# Reading the interface of a minibinder against RuvA

Our target is the Holliday junction branch migration complex subunit RuvA from Borreliella burgdorferi.

Target sequence: MINKIHGKVIEKKESSLVLMTTVFEFELLVSAFCLANFNLSDKVELFTYLYTRENELKLFGFLNSDEREIFKELIGVSGVGPRAALRVLSNIRYNEFKEAIDKEDIELVSKIKGIGKKMAGKMFLHLQGKLLINSELESTGLFRFKELEESIVSMGFDRKIVNSKIREAFNLAEFANLKDSEKEQFLFKEVLKRISN

Starting binder: SEVDKIAKEAEKAAAKSAGKKPALTDEMINDKADEVDKAGLSKKEAEELFKRLMKLAAPKLTKTAIRLLFKLIKDNKPSEYGKVILWVLLSLQ

Predicted structure:
């Protein structure tokens, strides 16, 4: 229904932002990270999710579409409501949460107030295949090689080209079969070959 | 020796860069890589050339780049040394 809202921050509350658009003020419930990201009078663009329930209508705001999709998946878990989902996203950054799902680190999530081991376990079971398939599996793996990207750029190569070639090399079947200790050197050599041609 | 010849040309180009100008062009770098391959340097000779060139390039490089470049020269066969040298020479720009 409403995909994004572009507006100016006119008020910050404990867990929400009020955005002024041309004619309407919208109150968006946001994570603590999103709330900290903006100041009064900032012009912002937030991805939204309209939550409807009997006797309740709430608008949620997110920094990016991936965070919104995680929120939507979380509220789809039995016993997980929007408050619990927003609490997860307020205590763990989006990238760290994806890593916790991949590593089955239930303890990280279960330590969050109001989220016990049973609820965390349900979240992990529901999300495990979905985040890997629909999420940026490429990004999760590429996150570990950010220093490699910077190192190749330091050699005088264009950052956009380096990033593109790292992604190409990361997706090679040969790369997936390497030991972790061999992965960095393989990417380095492969990227340099592709760029210097 | 071929190592001395190649290293001295790169050192001379880098000294000109101390005057705030680019030392090497892409064409010069490719020509030097081809020259290294044609010279048929032994592993030891290529390591010596590499170390001399790295002294010039190291201030511009990250610790990770330096480590990975050293590993490339150790792991590659003699027929691949031109490409390793190409990558070092690109860092002198």
């Amino acid at each position: 229904m409403i995909n994004k809202i572009h507006g100016k921050v006119i008020e910050k509350k404990e867990s929400s932002l009020v955005l002024m658009t041309t004619v309407f003020e919208f109150e968006l419930l946001v994570s603590a990270f999103c709330l900290a990201n903006f100041n009064l009078s900032d012009k912002v663009e937030l991805f939204t999710y309209l939550y409807t329930r009997e006797n309740e209508l709430k608008l949620f705001g997110f920094l990016n579409s991936d965070e919104r999709e995680i929120f939507k998946e979380l509220i789809g878990v039995s016993g997980v409501g929007p408050r619990a989902a927003l609490r997860v996203l307020s205590n763990i950054r989006y990238n760290e949460f994806k890593e916790a799902i991949d590593k089955e680190d239930i303890e990280l999530v279960s330590k969050i107030k109001g989220i016990g081991k049973k609820m965390a376990g349900k979240m992990f079971l529901h999300l495990q295949g979905k985040l890997l398939i629909n999420s940026e599996l490429e990004s999760t793996g590429l996150f570990r090689f950010k220093e490699l990207e910077e190192s190749i750029v330091s050699m005088g190569f264009d950052r956009k080209i380096v990033n593109s070639k790292i992604r190409e090399a990361f997706n090679l079947a040969e790369f997936a079969n390497l030991k972790d200790s061999e992965k960095e050197q393989f990417l380095f050599k492969e990227v340099l070959k592709r760029i210097s041609n | 020796s071929e190592v001395d010849k190649i290293a001295k040309e790169a050192e001379k180009a880098a000294a000109k860069s101390a005057g705030k100008k680019p030392a090497l062009t892409d064409e010069m770098i490719n020509d030097k890589a081809d020259e290294v391959d044609k010279a048929g340097l032994s592993k030891k000779e290529a390591e010596e050339l590499f170390k001399r060139l790295m002294k010039l390039a190291a201030p511009k490089l990250t610790k990770t780049a330096i480590r990975l470049l050293f590993k490339l020269i150790k792991d590659n066969k003699p027929s691949e040394y031109g490409k390793v040298i190409l990558w070092v020479l690109l860092s002198l720009q």

Every structure and outcome we discuss comes from computation, and none from experiment.

## Helices 4 and 5 of the binder

We begin in helix 5 with Lys83Gln, replacing a lysine that only grazes target Asn197. With this mutation, predicted binding appears enhanced. The glutamine brushes target Ser196 instead, a contact too faint to explain the gain. We carry it forward as our running best.

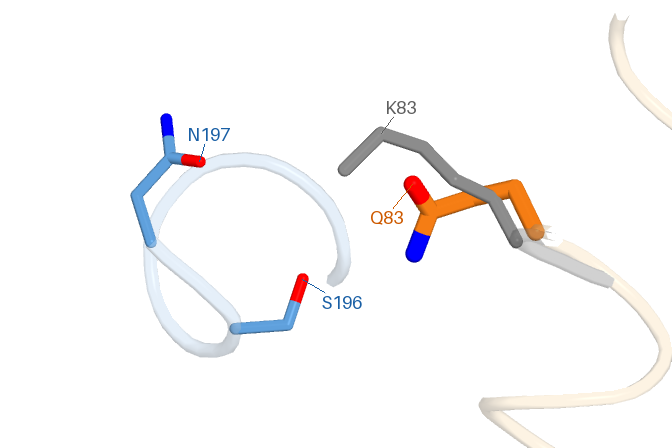
Lys83Gln near target Ser196 and Asn197, with the old side chain in gray, the new one in orange and target residues in blue. Here and below, any dashes link polar atoms that lie close in one sampled model; a bond that most other predictions lack is treated as absent in the text.

Round two pairs Phe70Arg with Lys71Gln in helix 4. Phe70 has no lasting target contact, while Lys71 rests against target Gln185. The pair favors binding in the prediction, and both join the running best. Arg70 stays off the target and Gln71 only skims Gln185, but binder Leu24 and Ile29 now reach target Phe157 and Ser196, respectively. The binder may settle differently, though we cannot credit either mutation alone.

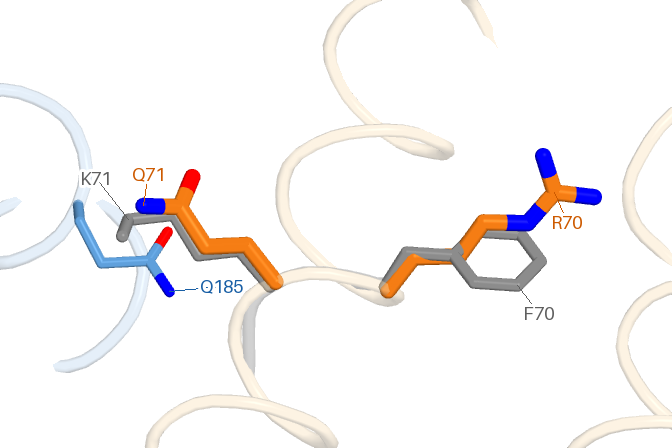
Phe70Arg and Lys71Gln, with target Gln185.

Next, Gln71Asn shortens the side chain that skims target Gln185. This variant is predicted to bind slightly more loosely, so we keep glutamine. Asn71 hydrogen-bonds to Gln185, but binder Leu24 and Ile29 lose their contacts, which may outweigh the new bond.

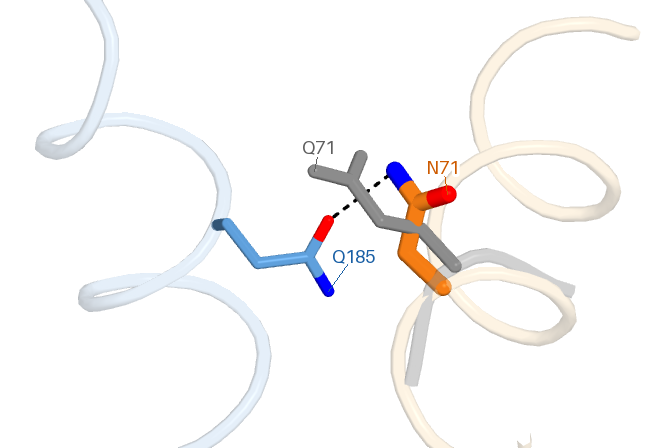
Gln71Asn beside target Gln185.

Now consider Trp87Phe in helix 5. The tryptophan lies against target Lys189, Leu192 and Lys193 and hydrogen-bonds to Ser196. The calculation places this mutation far below the running best. Phenylalanine keeps Leu192 but trades the lysines for target Met155 and Phe157, and touches Ser196 without bonding. Perhaps a ring with no polar group seats this helix less well.

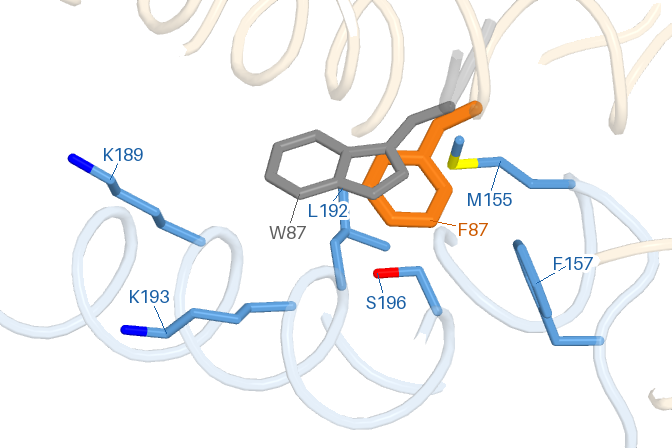
Trp87Phe among target Met155, Phe157, Lys189, Leu192, Lys193 and Ser196.

## Around target Ser151 and Met155

Round five is Thr64Asn in helix 4. The threonine hydrogen-bonds to target Glu147 and nestles against both Glu147 and Ser151. The change is predicted to hurt binding. Asparagine redirects its hydrogen bonding to target Ser151 and Glu184, and binder Thr62 loses its packing against Ser151. The compact, branched threonine probably fits this polar patch better.

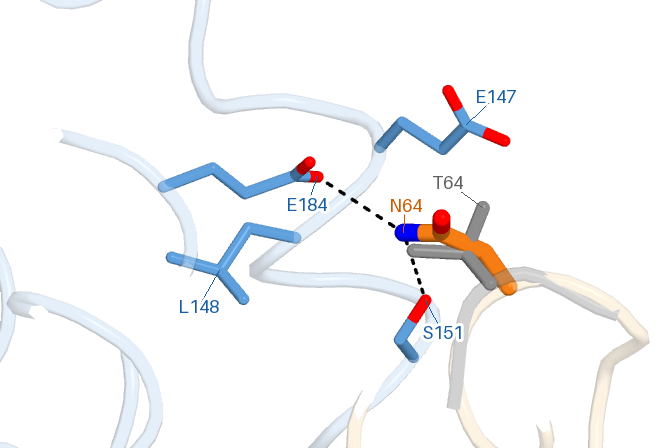
Thr64Asn with target Glu147, Leu148, Ser151 and Glu184.

In the loop just before that helix, Thr62Leu replaces a residue that both touches and hydrogen-bonds to target Ser151. In its presence, modelled binding appears greatly diminished. The binder can no longer be placed reliably, so we have no new contacts to read. A larger, wholly nonpolar side chain may be a poor neighbor for that serine.

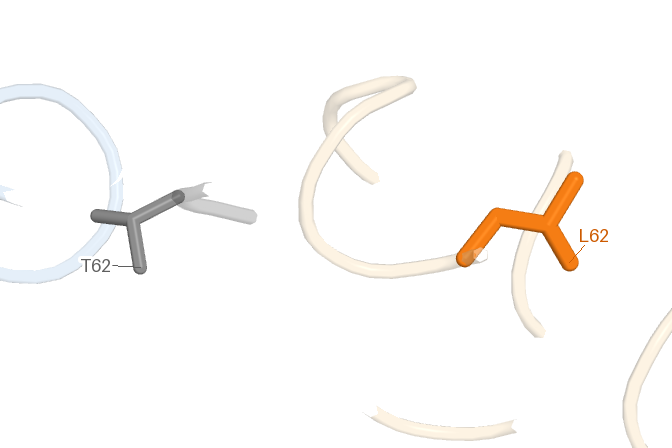
Thr62Leu, with the old binder laid onto the new pose and no target residue near enough to draw.

Back in helix 4, Leu69Phe enlarges a side chain sitting against target Met155 and Phe188. This mutation disfavors predicted binding. The ring keeps both partners and adds target Leu192, yet binder Leu24 and Ile29 come away. Its bulk may shift a surface that leucine already fills adequately.

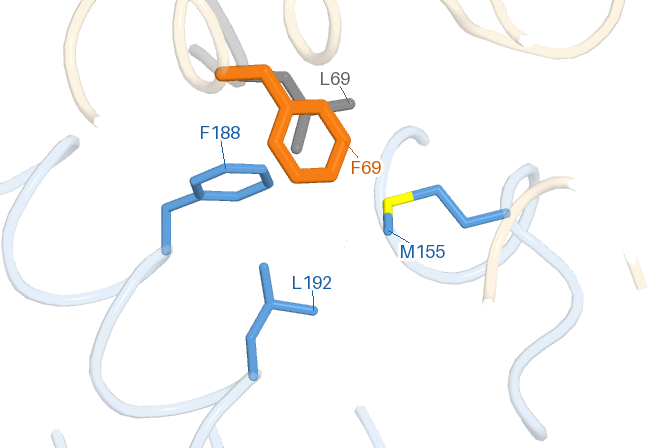
Leu69Phe against target Met155, Phe188 and Leu192.

Round eight, Lys21Leu, changes a loop residue that just brushes target Met155. The binder is expected to bind about as before, and the running best stands. Leucine makes no persistent contact, suggesting that the lysine's touch contributes little.

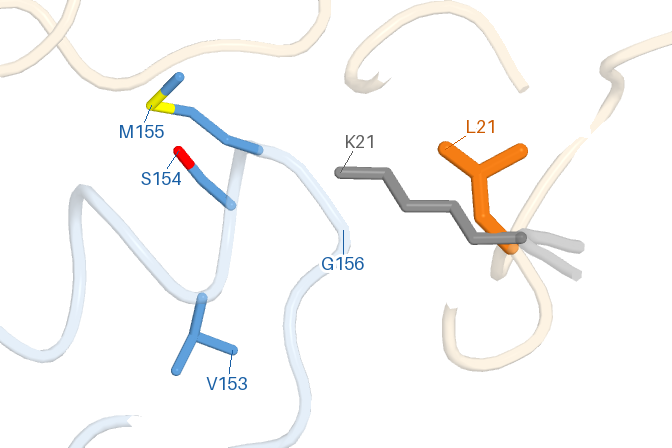
Lys21Leu near target Val153, Ser154, Met155 and Gly156.

## Along the target's C-terminal helix and nearby loop

Round nine combines Trp87Phe with Ser91Ala. Recall that Trp87 spans target Lys189, Leu192, Lys193 and Ser196; binder Ser91 meets target Met155. The prediction puts the pair far below the running best. Ala91 keeps its partner, while Phe87 again moves toward target Met155 and Phe157. Since Trp87Phe alone is also very costly, it is the likely cause, and alanine offers no rescue.

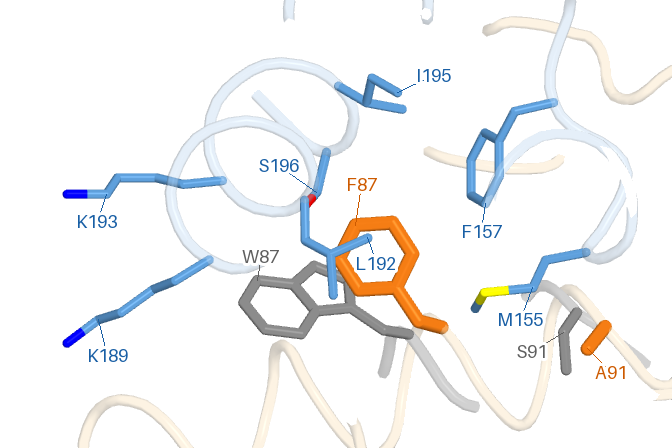
Trp87Phe and Ser91Ala, with target residues including Met155, Phe157, Leu192 and Ser196.

With Leu68Arg we return to helix 4, where the leucine lies across target Glu184, Gln185 and Phe188. The change severely hurts predicted binding, and no dependable arrangement of the complex emerges. Although arginine could in principle pair with the glutamate, burying a long, charged side chain here probably costs too much.

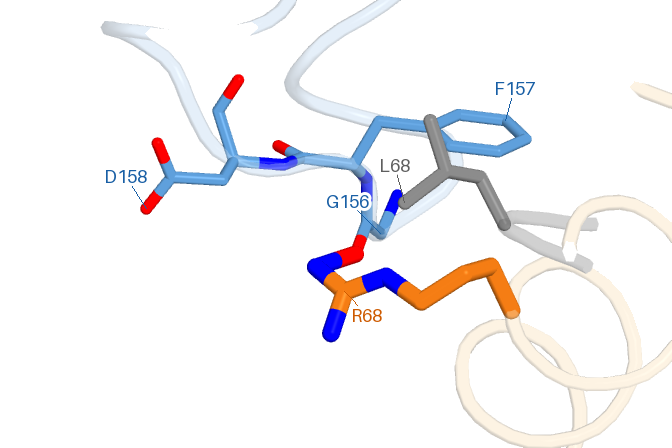
Leu68Arg, with the old binder laid onto the new pose and target Gly156, Phe157 and Asp158 drawn.

Next come Leu24Phe and Lys38Ala. Loop residue Leu24 leans on target Phe157, while Lys38 in helix 2 has no regular partner on the target. With both mutations present, computed binding appears diminished. Neither new residue engages the target, and binder Ile29 leaves target Ser196. Lost packing may be responsible, but we cannot separate the two mutations.

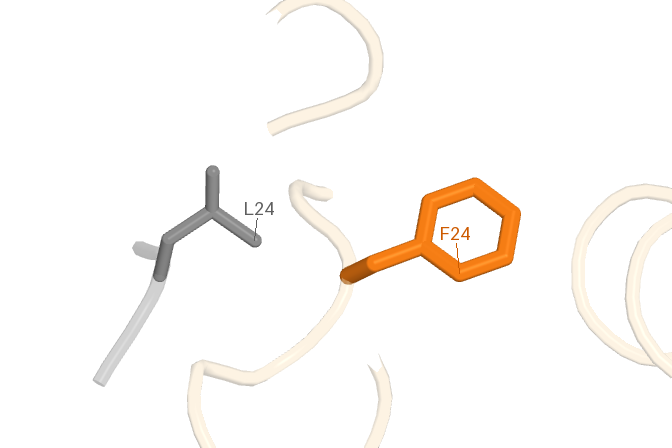
Leu24Phe, with the old binder laid onto the new pose and no target residue within drawing range.

Round twelve tries Trp87Tyr, at the ring that covers target Lys189, Leu192 and Lys193 and bonds to Ser196. The mutation has a roughly neutral influence on predicted binding, and we retain tryptophan. Tyrosine keeps only the Leu192 contact, so the Ser196 bond seems dispensable. Unlike phenylalanine, both tolerated rings carry a polar group, which may help orient them, though the contacts do not settle this.

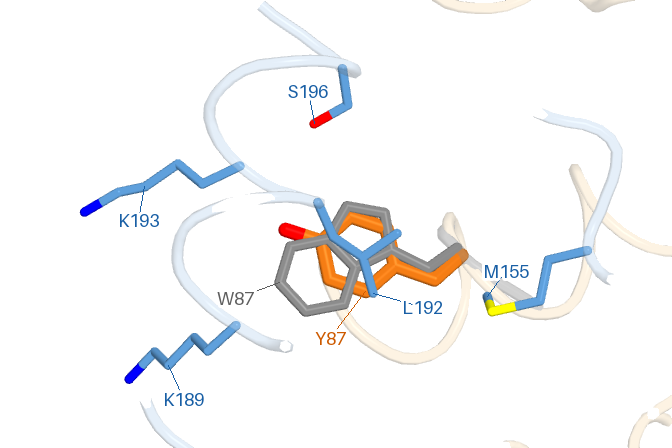
Trp87Tyr among target Met155, Lys189, Leu192, Lys193 and Ser196.

## Beside target Gln185 and Lys189

Now take Gln71Tyr with Asn76Glu. Gln71 lightly touches target Gln185, and loop residue Asn76 hydrogen-bonds to target Lys189. With this pair, the binder is predicted to hold the target more loosely. Tyr71 hydrogen-bonds to Gln185 and Glu76 forms a salt bridge with Lys189. However, binder Glu80 switches from Lys189 to target Lys193, and binder Leu72 loses Gln185 and Lys189. The new interactions may simply displace useful ones.

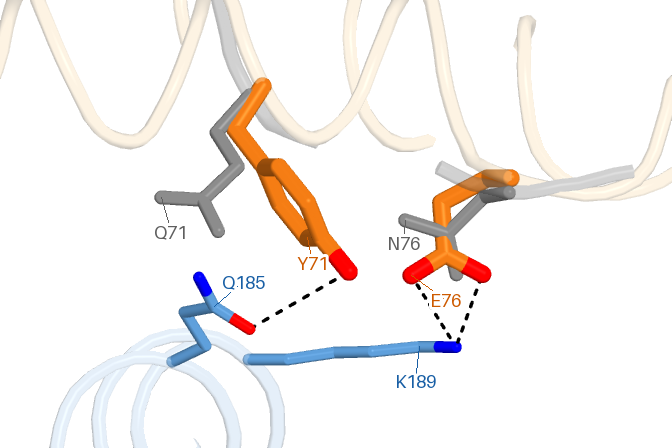
Gln71Tyr and Asn76Glu by target Gln185 and Lys189, with the old binder laid onto the new pose.

Round fourteen joins Glu2Val to Asn76Ala. Glu2 in helix 1 has no stable target contact, and Asn76 has its bond to target Lys189. The calculation places this pair above the running best, so we carry both forward. Neither new side chain holds the target, but binder Leu61 now meets target Ser154, and backbone hydrogen bonds link binder Thr62 to Ser154 and binder Leu68 to target Gln185. Binder Leu24 and Ile29 let go, so their contacts look optional. A subtle repositioning may explain the gain, with neither mutation isolated.

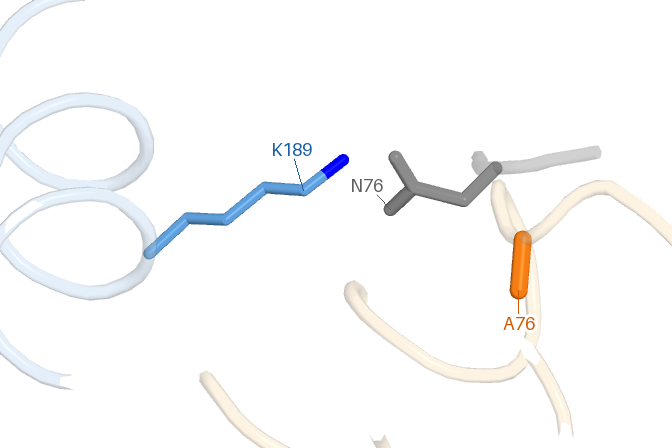
Asn76Ala beside target Lys189.

## Binder helix 4 and the loop leading into it

Thr62Asp and Ala65Met both alter residues resting on target Ser151; Thr62 also hydrogen-bonds to it and has that backbone bond to Ser154. Together they hurt predicted binding badly. Asp62 keeps Ser151 but loses the Ser154 bond, while Met65 extends to target Ile152, Met155 and Phe188. Binder Leu61 loses its packing, and binder Thr64 its bond to target Glu147. Crowding by methionine, a negative charge near target glutamates, or both could be responsible.

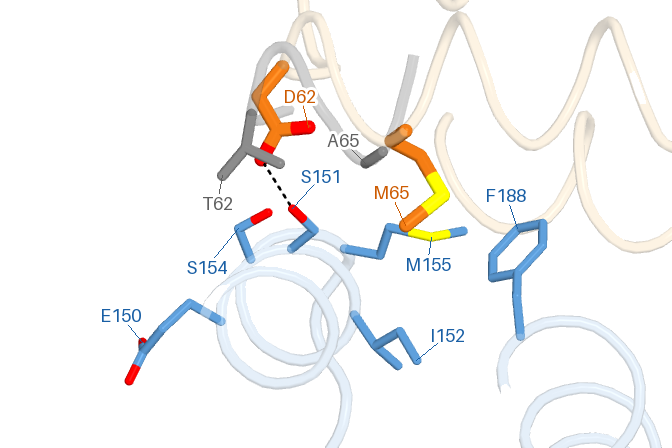
Thr62Asp and Ala65Met with target Glu150, Ser151, Ile152, Ser154, Met155 and Phe188.

Next we combine Arg67Glu and Leu72Gly. Arg67 forms a salt bridge with target Glu184, and Leu72 sits against target Phe188 and Lys189. In their presence, modelled binding appears sharply diminished. Glu67 finds no steady partner, and Gly72 merely grazes target Gln185. Charge repulsion, lost packing and a helix loosened by glycine are all plausible, and we cannot apportion them.

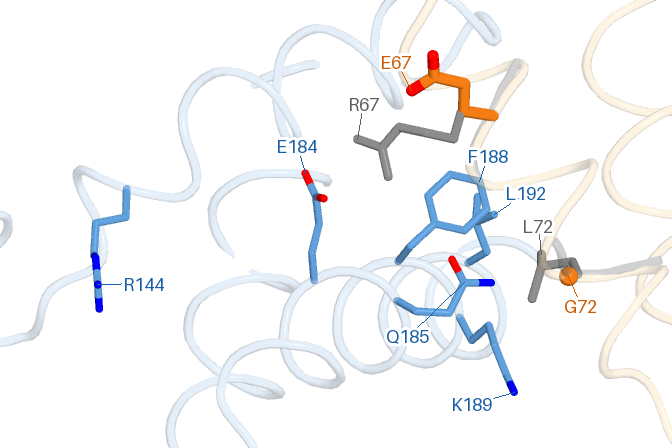
Arg67Glu and Leu72Gly, with target residues including Glu184, Gln185, Phe188 and Lys189.

Round seventeen is Thr62Asn, at the threonine bonded to target Ser151 and Ser154. Its predicted influence on binding is about neutral, so threonine stays. Asparagine loses the Ser151 hydrogen bond but keeps the packing there and the backbone bond to Ser154. Modest size and neutral polarity may matter more than that particular bond.

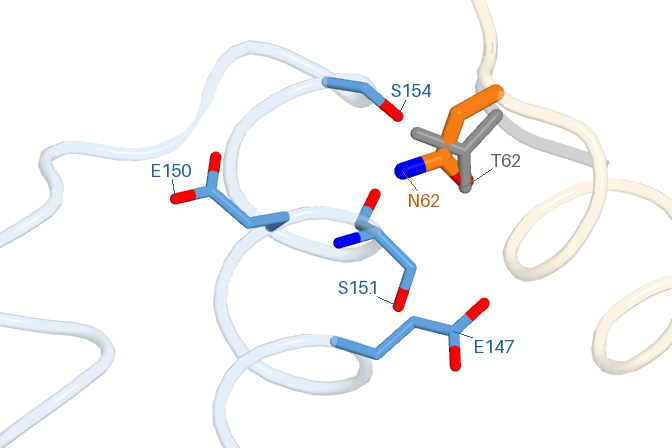
Thr62Asn with target Glu147, Glu150, Ser151 and Ser154.

## The interface as a whole

Our best design overall comes from round fourteen and carries Glu2Val, Phe70Arg, Lys71Gln, Asn76Ala and Lys83Gln. Its predicted binding is far better than the starting design's, with moderate confidence in the modelled interface.

Final sequence: SVVDKIAKEAEKAAAKSAGKKPALTDEMINDKADEVDKAGLSKKEAEELFKRLMKLAAPKLTKTAIRLLRQLIKDAKPSEYGQVILWVLLSLQ

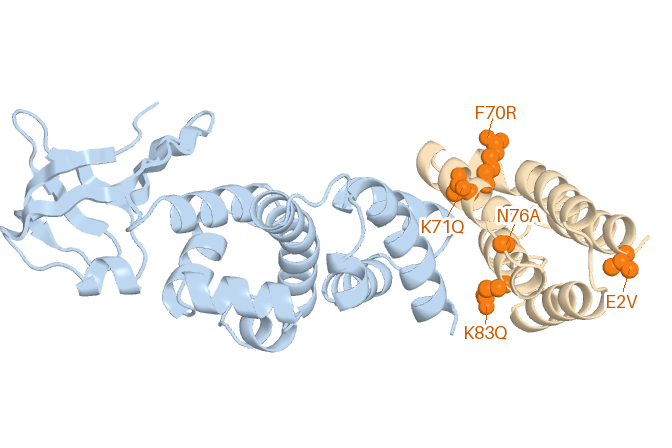
The final complex, with the target in pale blue, the binder in pale orange and side chains that differ from the start as orange spheres.

So what does this target want? The predictions favor a hydrophobic center, with binder leucines 68, 69 and 72 gathered around target Phe188 and Leu69 also reaching Met155. Arginine at 68 and phenylalanine at 69 are disfavored. Alongside, binder position 87 meets target Leu192 and prefers tryptophan or tyrosine to phenylalanine.

Near target Glu147 and Ser151, the predictions favor compact polar residues: threonine at binder position 64, and threonine or asparagine, rather than leucine, at 62. Keeping binder Ala65 small and preserving the salt bridges from binder Arg67 and Glu80 to target Glu184 and Lys189 also looks prudent, although that evidence, like the evidence for Leu72, comes from paired mutations.

The predicted gains come from changes at the rim or away from the interface that leave this center intact. Avoid choosing a side chain just because it touches more of the target, since here that often costs its neighbors their contacts.